The target was ferrous iron transport protein A from Alphaproteobacteria.

Target sequence: MKLHELLPGRVARVRGVDPASTELEAKLREVGFSEGDEVEMLTRGPFGGRTLAVRLNRTIIALRAPEAALVEVEPV

Starting nanobody (both chains numbered sequentially): QVQLVESGGGLVQAGDSLTLSCAASGRTFSIKAMGWFRQHPGKEREFVASIIFDDGSTYYADSVKGRFTISRDDVKNMVYLQMNSLKPEDTAVYYCAADRFAIITDRPPSYDYWGQGTQVTVSS

Here is the predicted structure of the unmutated complex.
Amino acid sequence: MKLHELLPGRVARVRGVDPASTELEAKLREVGFSEGDEVEMLTRGPFGGRTLAVRLNRTIIALRAPEAALVEVEPV
Amino acid sequence: QVQLVESGGGLVQAGDSLTLSCAASGRTFSIKAMGWFRQHPGKEREFVASIIFDDGSTYYADSVKGRFTISRDDVKNMVYLQMNSLKPEDTAVYYCAADRFAIITDRPPSYDYWGQGTQVTVSS
């Protein structure tokens, strides 16, 4: 499943980052998305908002749904 | 190139309020997120607050939540940090940072552009 599909409060494991956008993939890996790491969905933005907050390796990352869709995850 | 210039720092007393400003110039159309970091003496920079330009979503460090507010003026290319109920622990150099992706993180090396910093000193 994709990261943006994860429901609030759920934890998943990163399985990969889509290489279709080289710059965005590099940025996502730079902020900490790595295969095997666990990610927790904390919040979605206000109703109609597109921004998500996740916890990754004790770091909070906020990103939009289109960027999160590049992160493949597997529910744990 | 983007240049960031902070202003509004100074010496205040505990409990006071202060507003920091960050002016962006240059190729500002490429900026998707801006935020504030601070550096206490002898420590690494730490995240304070950020805003994503697309939808105005804001994020705050736990230590400032409820006291600090980040806001943006799109017309003037300005981002503000309203700091209320200041404490001596808020004493630091405050840095404006900007990034070309709409991704907020507490990792300073991930940000593309930085200002020179403005000193905030909160006395007891």

All structures and outcomes here came from computation, and none was measured experimentally.

The first variant was D54E+R107I. The binder's Asp54, in CDR2, formed a salt bridge with target Arg64, while its Arg107, in CDR3, hydrogen-bonded to the backbone of target Glu30 and Val31. Predicted affinity was lower. The complex could not be modelled reliably, leaving the new contacts and each mutation's share unknown.

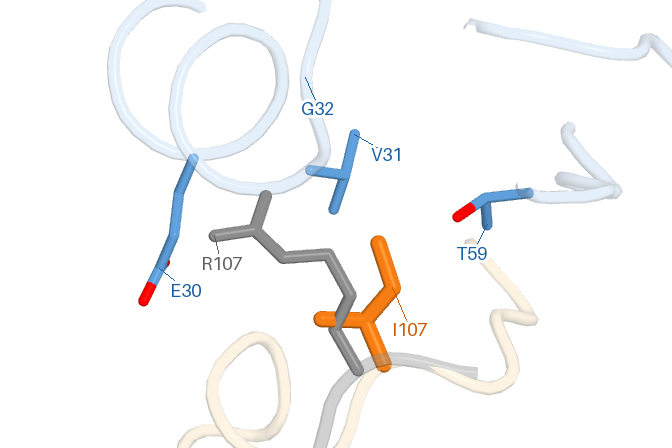
R107I near target Glu30, Val31 and Thr59, with the old side chain gray, the new one orange and target residues blue. Each close-up shows one of several predicted models, with close polar atoms joined by dashes; the description keeps to bonds found in a majority of the models.

I104T changed a CDR3 isoleucine that rested against target Ala62 and hydrogen-bonded with it, backbone to backbone. Predicted affinity was higher, and this became the parent sequence. Thr104 kept only the backbone bond, but binder Ile52, Ile103 and Thr105 gained contact with target Ala62, Leu63 and Ile61, respectively. The smaller side chain may have let its neighbours settle against this strand.

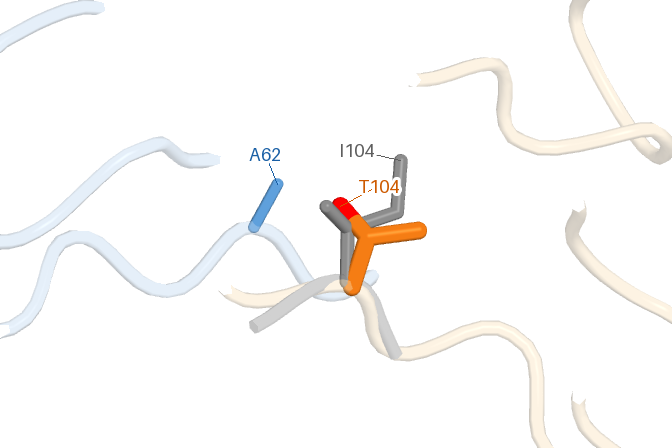
I104T beside target Ala62.

In I52F+S110L, binder Ile52 had touched target Ala62 and Arg64, and the backbone of binder Ser110 had bonded to target Lys27. The pair gave lower predicted affinity. Phe52 added target Thr51 and Leu63, and Leu110 added Glu30 and Val31, but binder Ala102, Ile103 and Thr105 all lost contacts. Extra bulk at either site may have displaced CDR3.

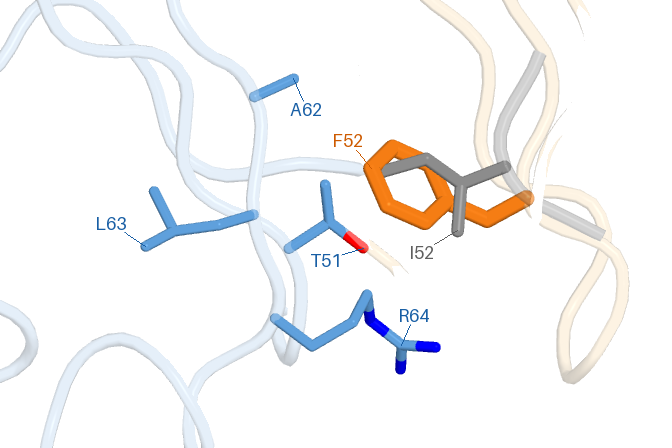
I52F with target Thr51, Ala62, Leu63 and Arg64.

T104L replaced the threonine whose backbone paired with target Ala62. Predicted affinity fell far lower. That pairing survived, but binder Asp106 lost its backbone bond to target Ile60, and binder Ile52 and Thr105 left Ala62 and Ile61. Leucine, larger and without threonine's β-branch, probably fitted the strand pairing poorly.

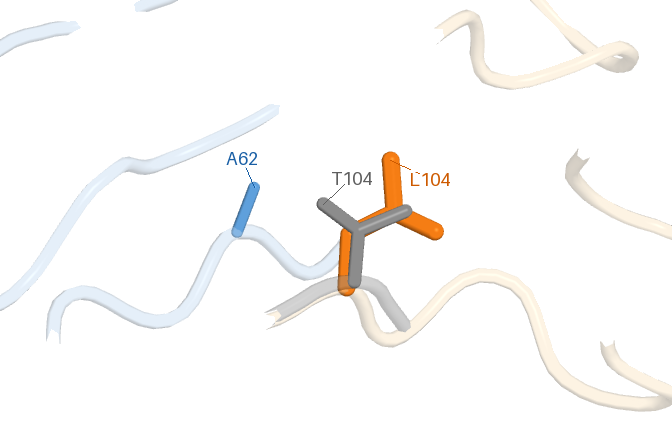
T104L beside target Ala62.

S57Y altered a CDR2 serine that lay against target Thr51. With higher predicted affinity, the variant became the parent sequence. Tyr57 retained Thr51, reached target Gly45 and Ala62, and hydrogen-bonded to Thr43. Its ring likely covered a surface of small residues that serine had left exposed.

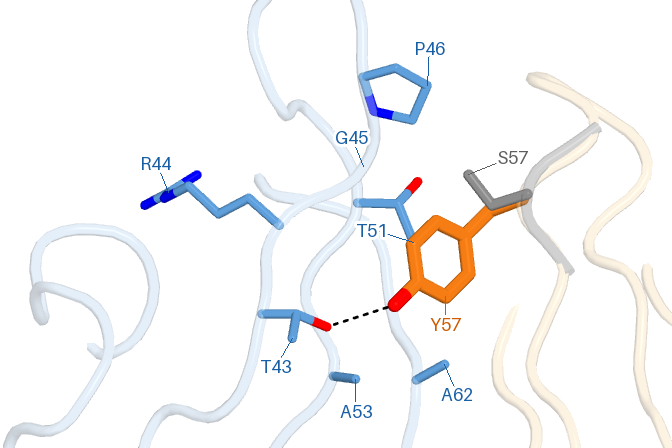
S57Y among target Thr43, Gly45, Thr51 and Ala62.

F101V removed a CDR3 ring that lay along Glu23, Leu24 and Lys27 of a target helix. The result was much lower predicted affinity. Val101 no longer reached Glu23, and binder Ile103 lost target Val31. Valine was probably too short to cover this part of the helix.

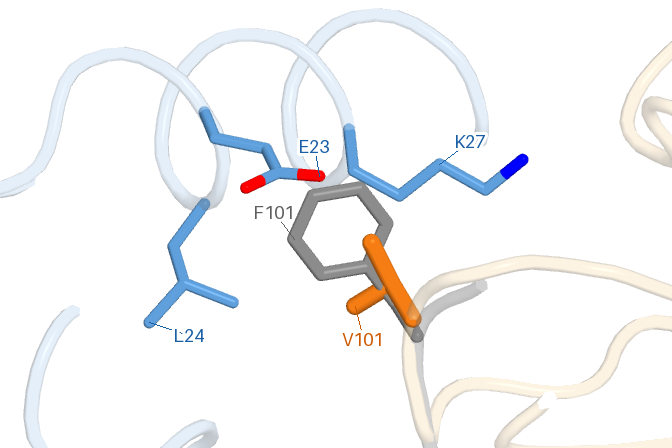
F101V against target Glu23, Leu24 and Lys27.

T105N acted on a binder threonine in contact with target Val31. Predicted affinity was far lower. Asn105 touched target Ile61 instead, and binder Tyr59 lost target Ala53. A polar amide may have been costly to bury between these hydrophobic side chains.

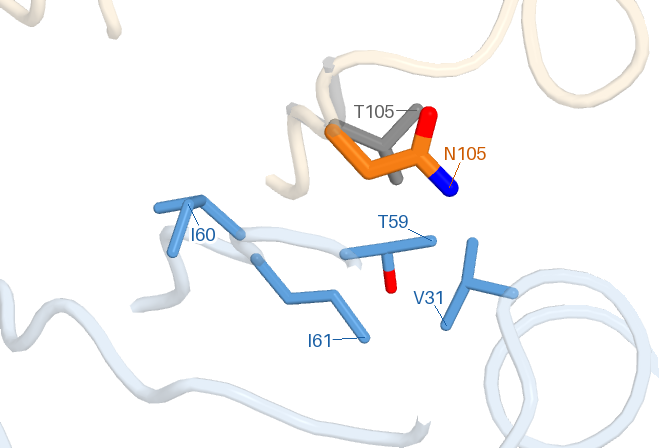
T105N near target Val31 and Ile61.

D99N+A102P changed binder Asp99, salt-bridged to target Lys27, and binder Ala102, which touched target Arg64. Predicted affinity rose higher, and both mutations entered the parent sequence. Asn99 hydrogen-bonded to Lys27, and Pro102 met both Arg64 and target Glu67. Binder Arg100 and Asp112 gained salt bridges to target Glu23 and Lys27, although Ile103 lost target Val31 and Tyr59 lost Ala53. Proline may have stiffened the loop while Asp112 took over the charge pairing, but neither mutation was tried alone.

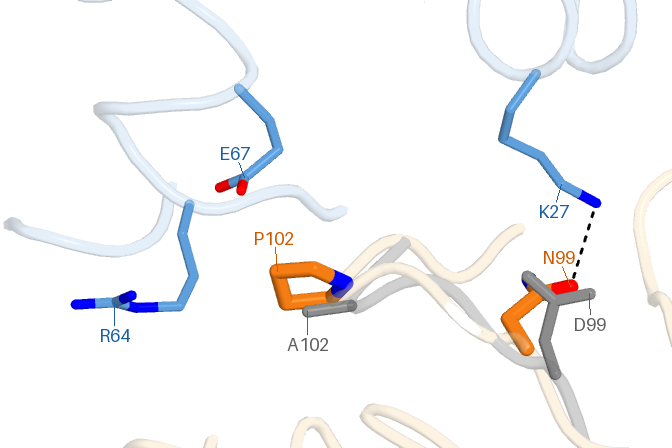
D99N+A102P with target Lys27, Arg64 and Glu67.

Y57M exchanged the binder ring that covered target Gly45, Thr51 and Ala62. This variant had lower predicted affinity. Met57 kept Gly45 and Thr51 but missed Ala62, suggesting that a flexible chain filled the patch less well than a flat ring.

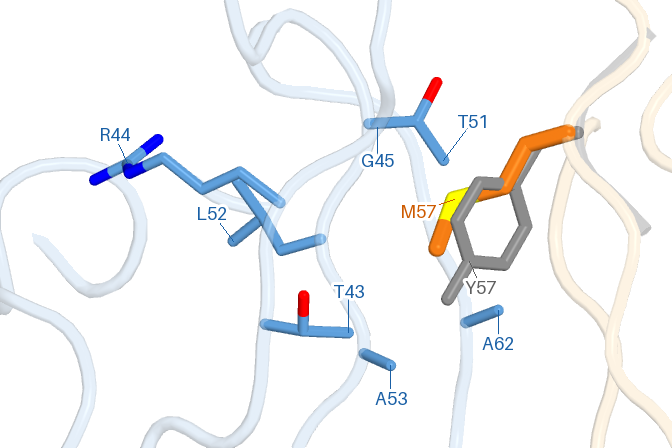
Y57M near target Gly45, Thr51 and Ala62.

D112Y replaced a binder aspartate that paired with target Lys27 while sitting near the like charge of Glu30. Predicted affinity came out lower. Tyr112 made no lasting contact with the target, and binder Ile103 lost target Leu63. The salt bridge was apparently worth more than relief from the repulsion.

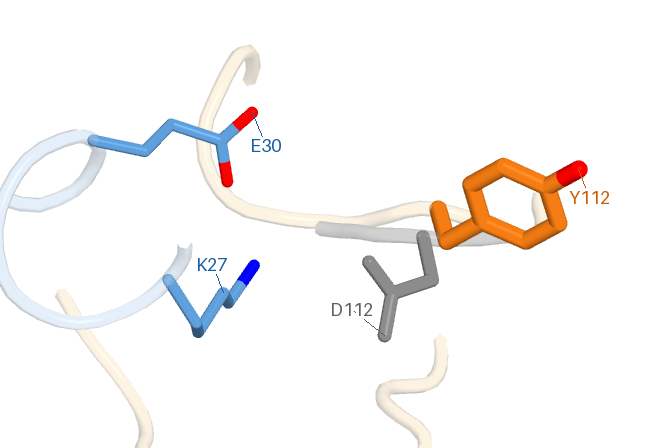
D112Y with target Lys27 and Glu30.

I103Y concerned the CDR3 isoleucine touching target Leu63. Predicted affinity ended far lower. Tyr103 reached target Lys27 and Val31 as well, but binder Asn99 lost its bond to Lys27, and Thr105 lost Val31 and Ile61 while gaining a bond to the Ile60 backbone. The ring probably crowded the space between helix and strand.

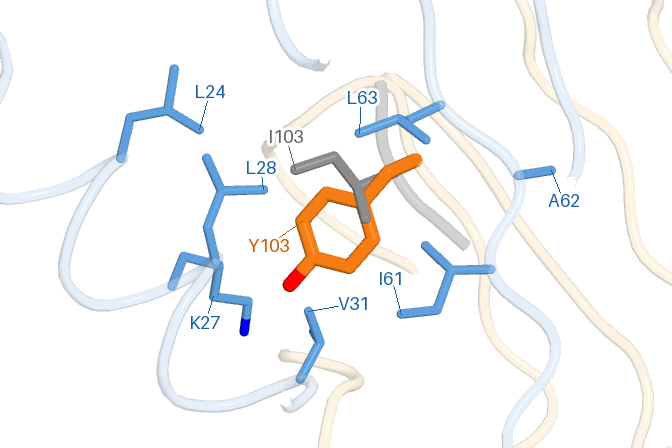
I103Y among target Lys27, Val31 and Leu63.

P102D substituted the binder proline lying against target Arg64 and Glu67. It led to lower predicted affinity. Asp102 still touched Arg64 but put a negative charge near Glu67, and binder Ile103 lost target Leu63. Repulsion and a looser loop were both plausible causes.

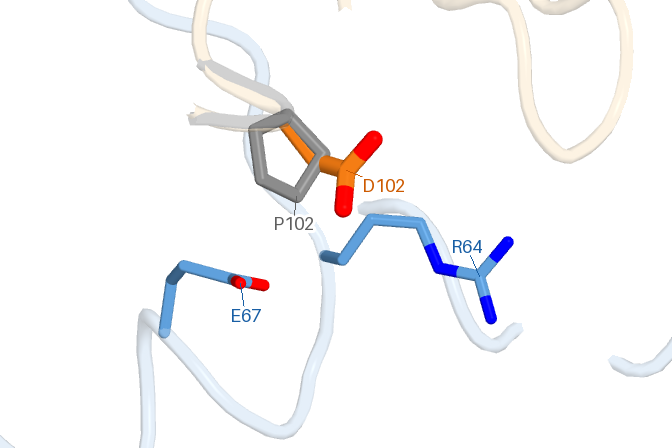
P102D beside target Arg64 and Glu67.

T105A shortened the binder threonine that contacted target Val31 and Ile61. Predicted affinity was essentially unchanged, and the parent sequence stayed. Ala105 only grazed target Thr59, Ile60 and Ile61. Threonine's contacts thus seemed dispensable, and the earlier asparagine had more likely introduced a poor fit than removed something vital.

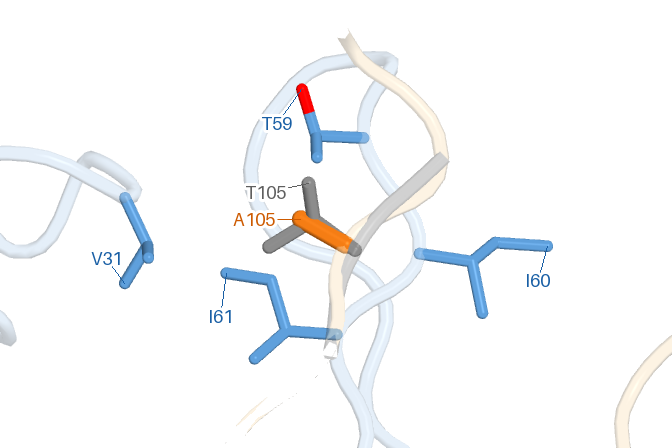
T105A near target Val31, Thr59, Ile60 and Ile61.

D54N+Y57F combined mutations at binder Asp54, salt-bridged to target Arg64, and binder Tyr57, which covered target Gly45, Thr51 and Ala62. Predicted affinity held about level, so neither was carried forward. Asn54 touched Arg64 without the salt bridge, Phe57 kept the ring's contacts and added target Ala53, and binder Thr105 lost target Ile61. The charge and hydroxyl may both have been expendable, unless a gain masked a loss.

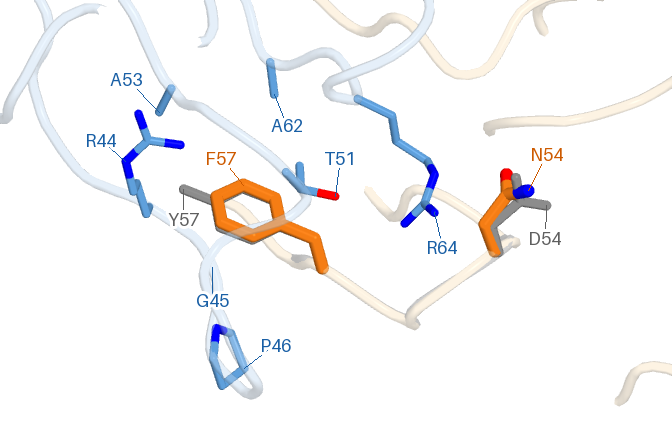
D54N+Y57F with target Gly45, Thr51, Ala53, Ala62 and Arg64.

T104D returned to the binder threonine backbone-bonded to target Ala62. Much lower predicted affinity followed. Asp104 preserved the bond, but binder Thr105 lost target Val31 and Ile61. Aspartate favors strand geometry less than threonine and is costly to bury, and either could have disturbed the loop.

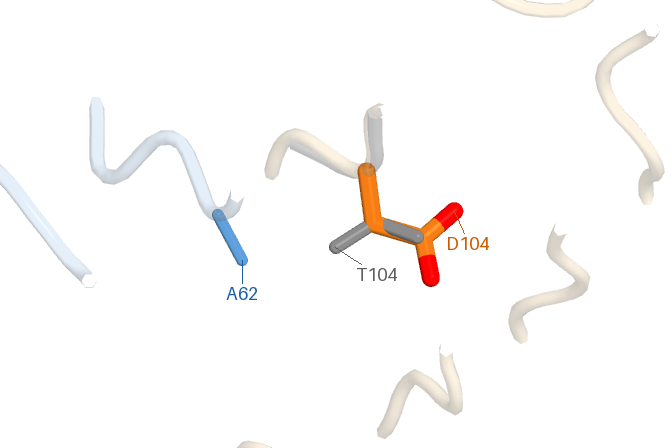
T104D beside target Ala62.

P102L+R107E changed binder Pro102, against target Arg64 and Glu67, and binder Arg107, which by then bonded to the backbone of target Arg58 and touched Thr59. Predicted affinity was lower. Leu102 kept only Arg64, Glu107 kept only Thr59, and binder Ile103 lost target Leu63. Losing proline's rigidity, arginine's hydrogen bond or both may have been responsible.

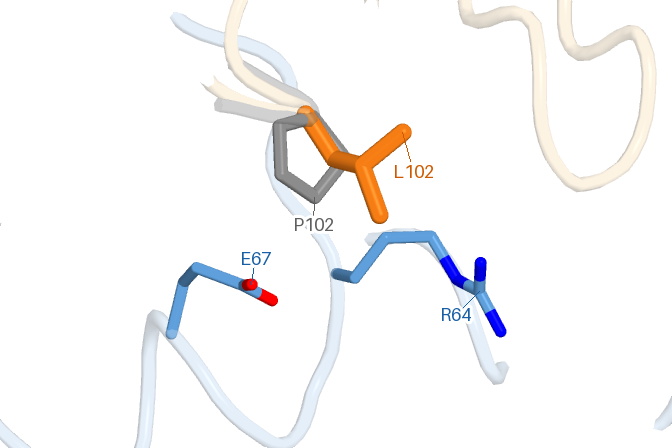
P102L near target Arg64 and Glu67.

The best design carried S57Y+D99N+A102P+I104T. Its predicted affinity was far higher than that of the starting nanobody, and its interface was modelled with confidence.

Final sequence: QVQLVESGGGLVQAGDSLTLSCAASGRTFSIKAMGWFRQHPGKEREFVASIIFDDGYTYYADSVKGRFTISRDDVKNMVYLQMNSLKPEDTAVYYCAANRFPITTDRPPSYDYWGQGTQVTVSS

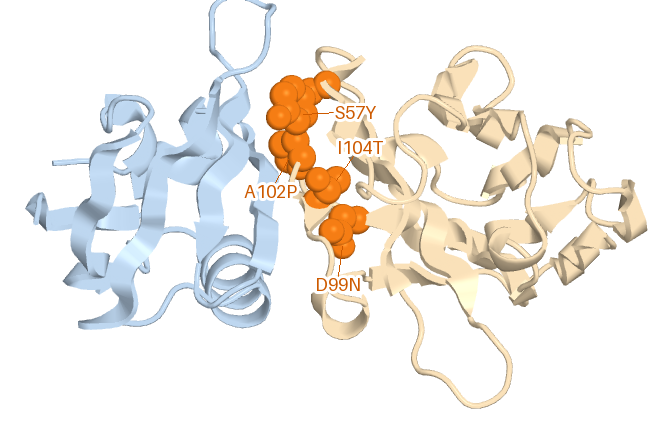
The final complex, with the target pale blue, the binder pale orange and side chains that differ from the start as orange spheres.

The predictions favored a CDR3 whose backbone paired with the target strand, binder Thr104 to Ala62 and binder Asp106 to Ile60. At binder position 104, small, neutral, β-branched threonine did better than isoleucine, leucine or aspartate. Position 103 preferred isoleucine to tyrosine against target Leu63, and position 105 accepted threonine or alanine but not asparagine.

Along the target helix, the models favored a large ring at binder position 101 and an acid at 112 facing Lys27, while binder Arg100 paired with Glu23. Asn99 and Pro102 were favored as a pair, with proline preferred to aspartate beside target Glu67. In CDR2, an aromatic ring at position 57 suited target Gly45, Thr51 and Ala62.

The predictions argued against shrinking binder Phe101, enlarging 103 or 104, and placing an acid at 102 or 104. Added bulk at 52 and 110 and replacements of Arg107 also fared poorly, though only in paired mutations. New contacts tended not to raise predicted affinity when they cost neighbouring CDR3 residues their own.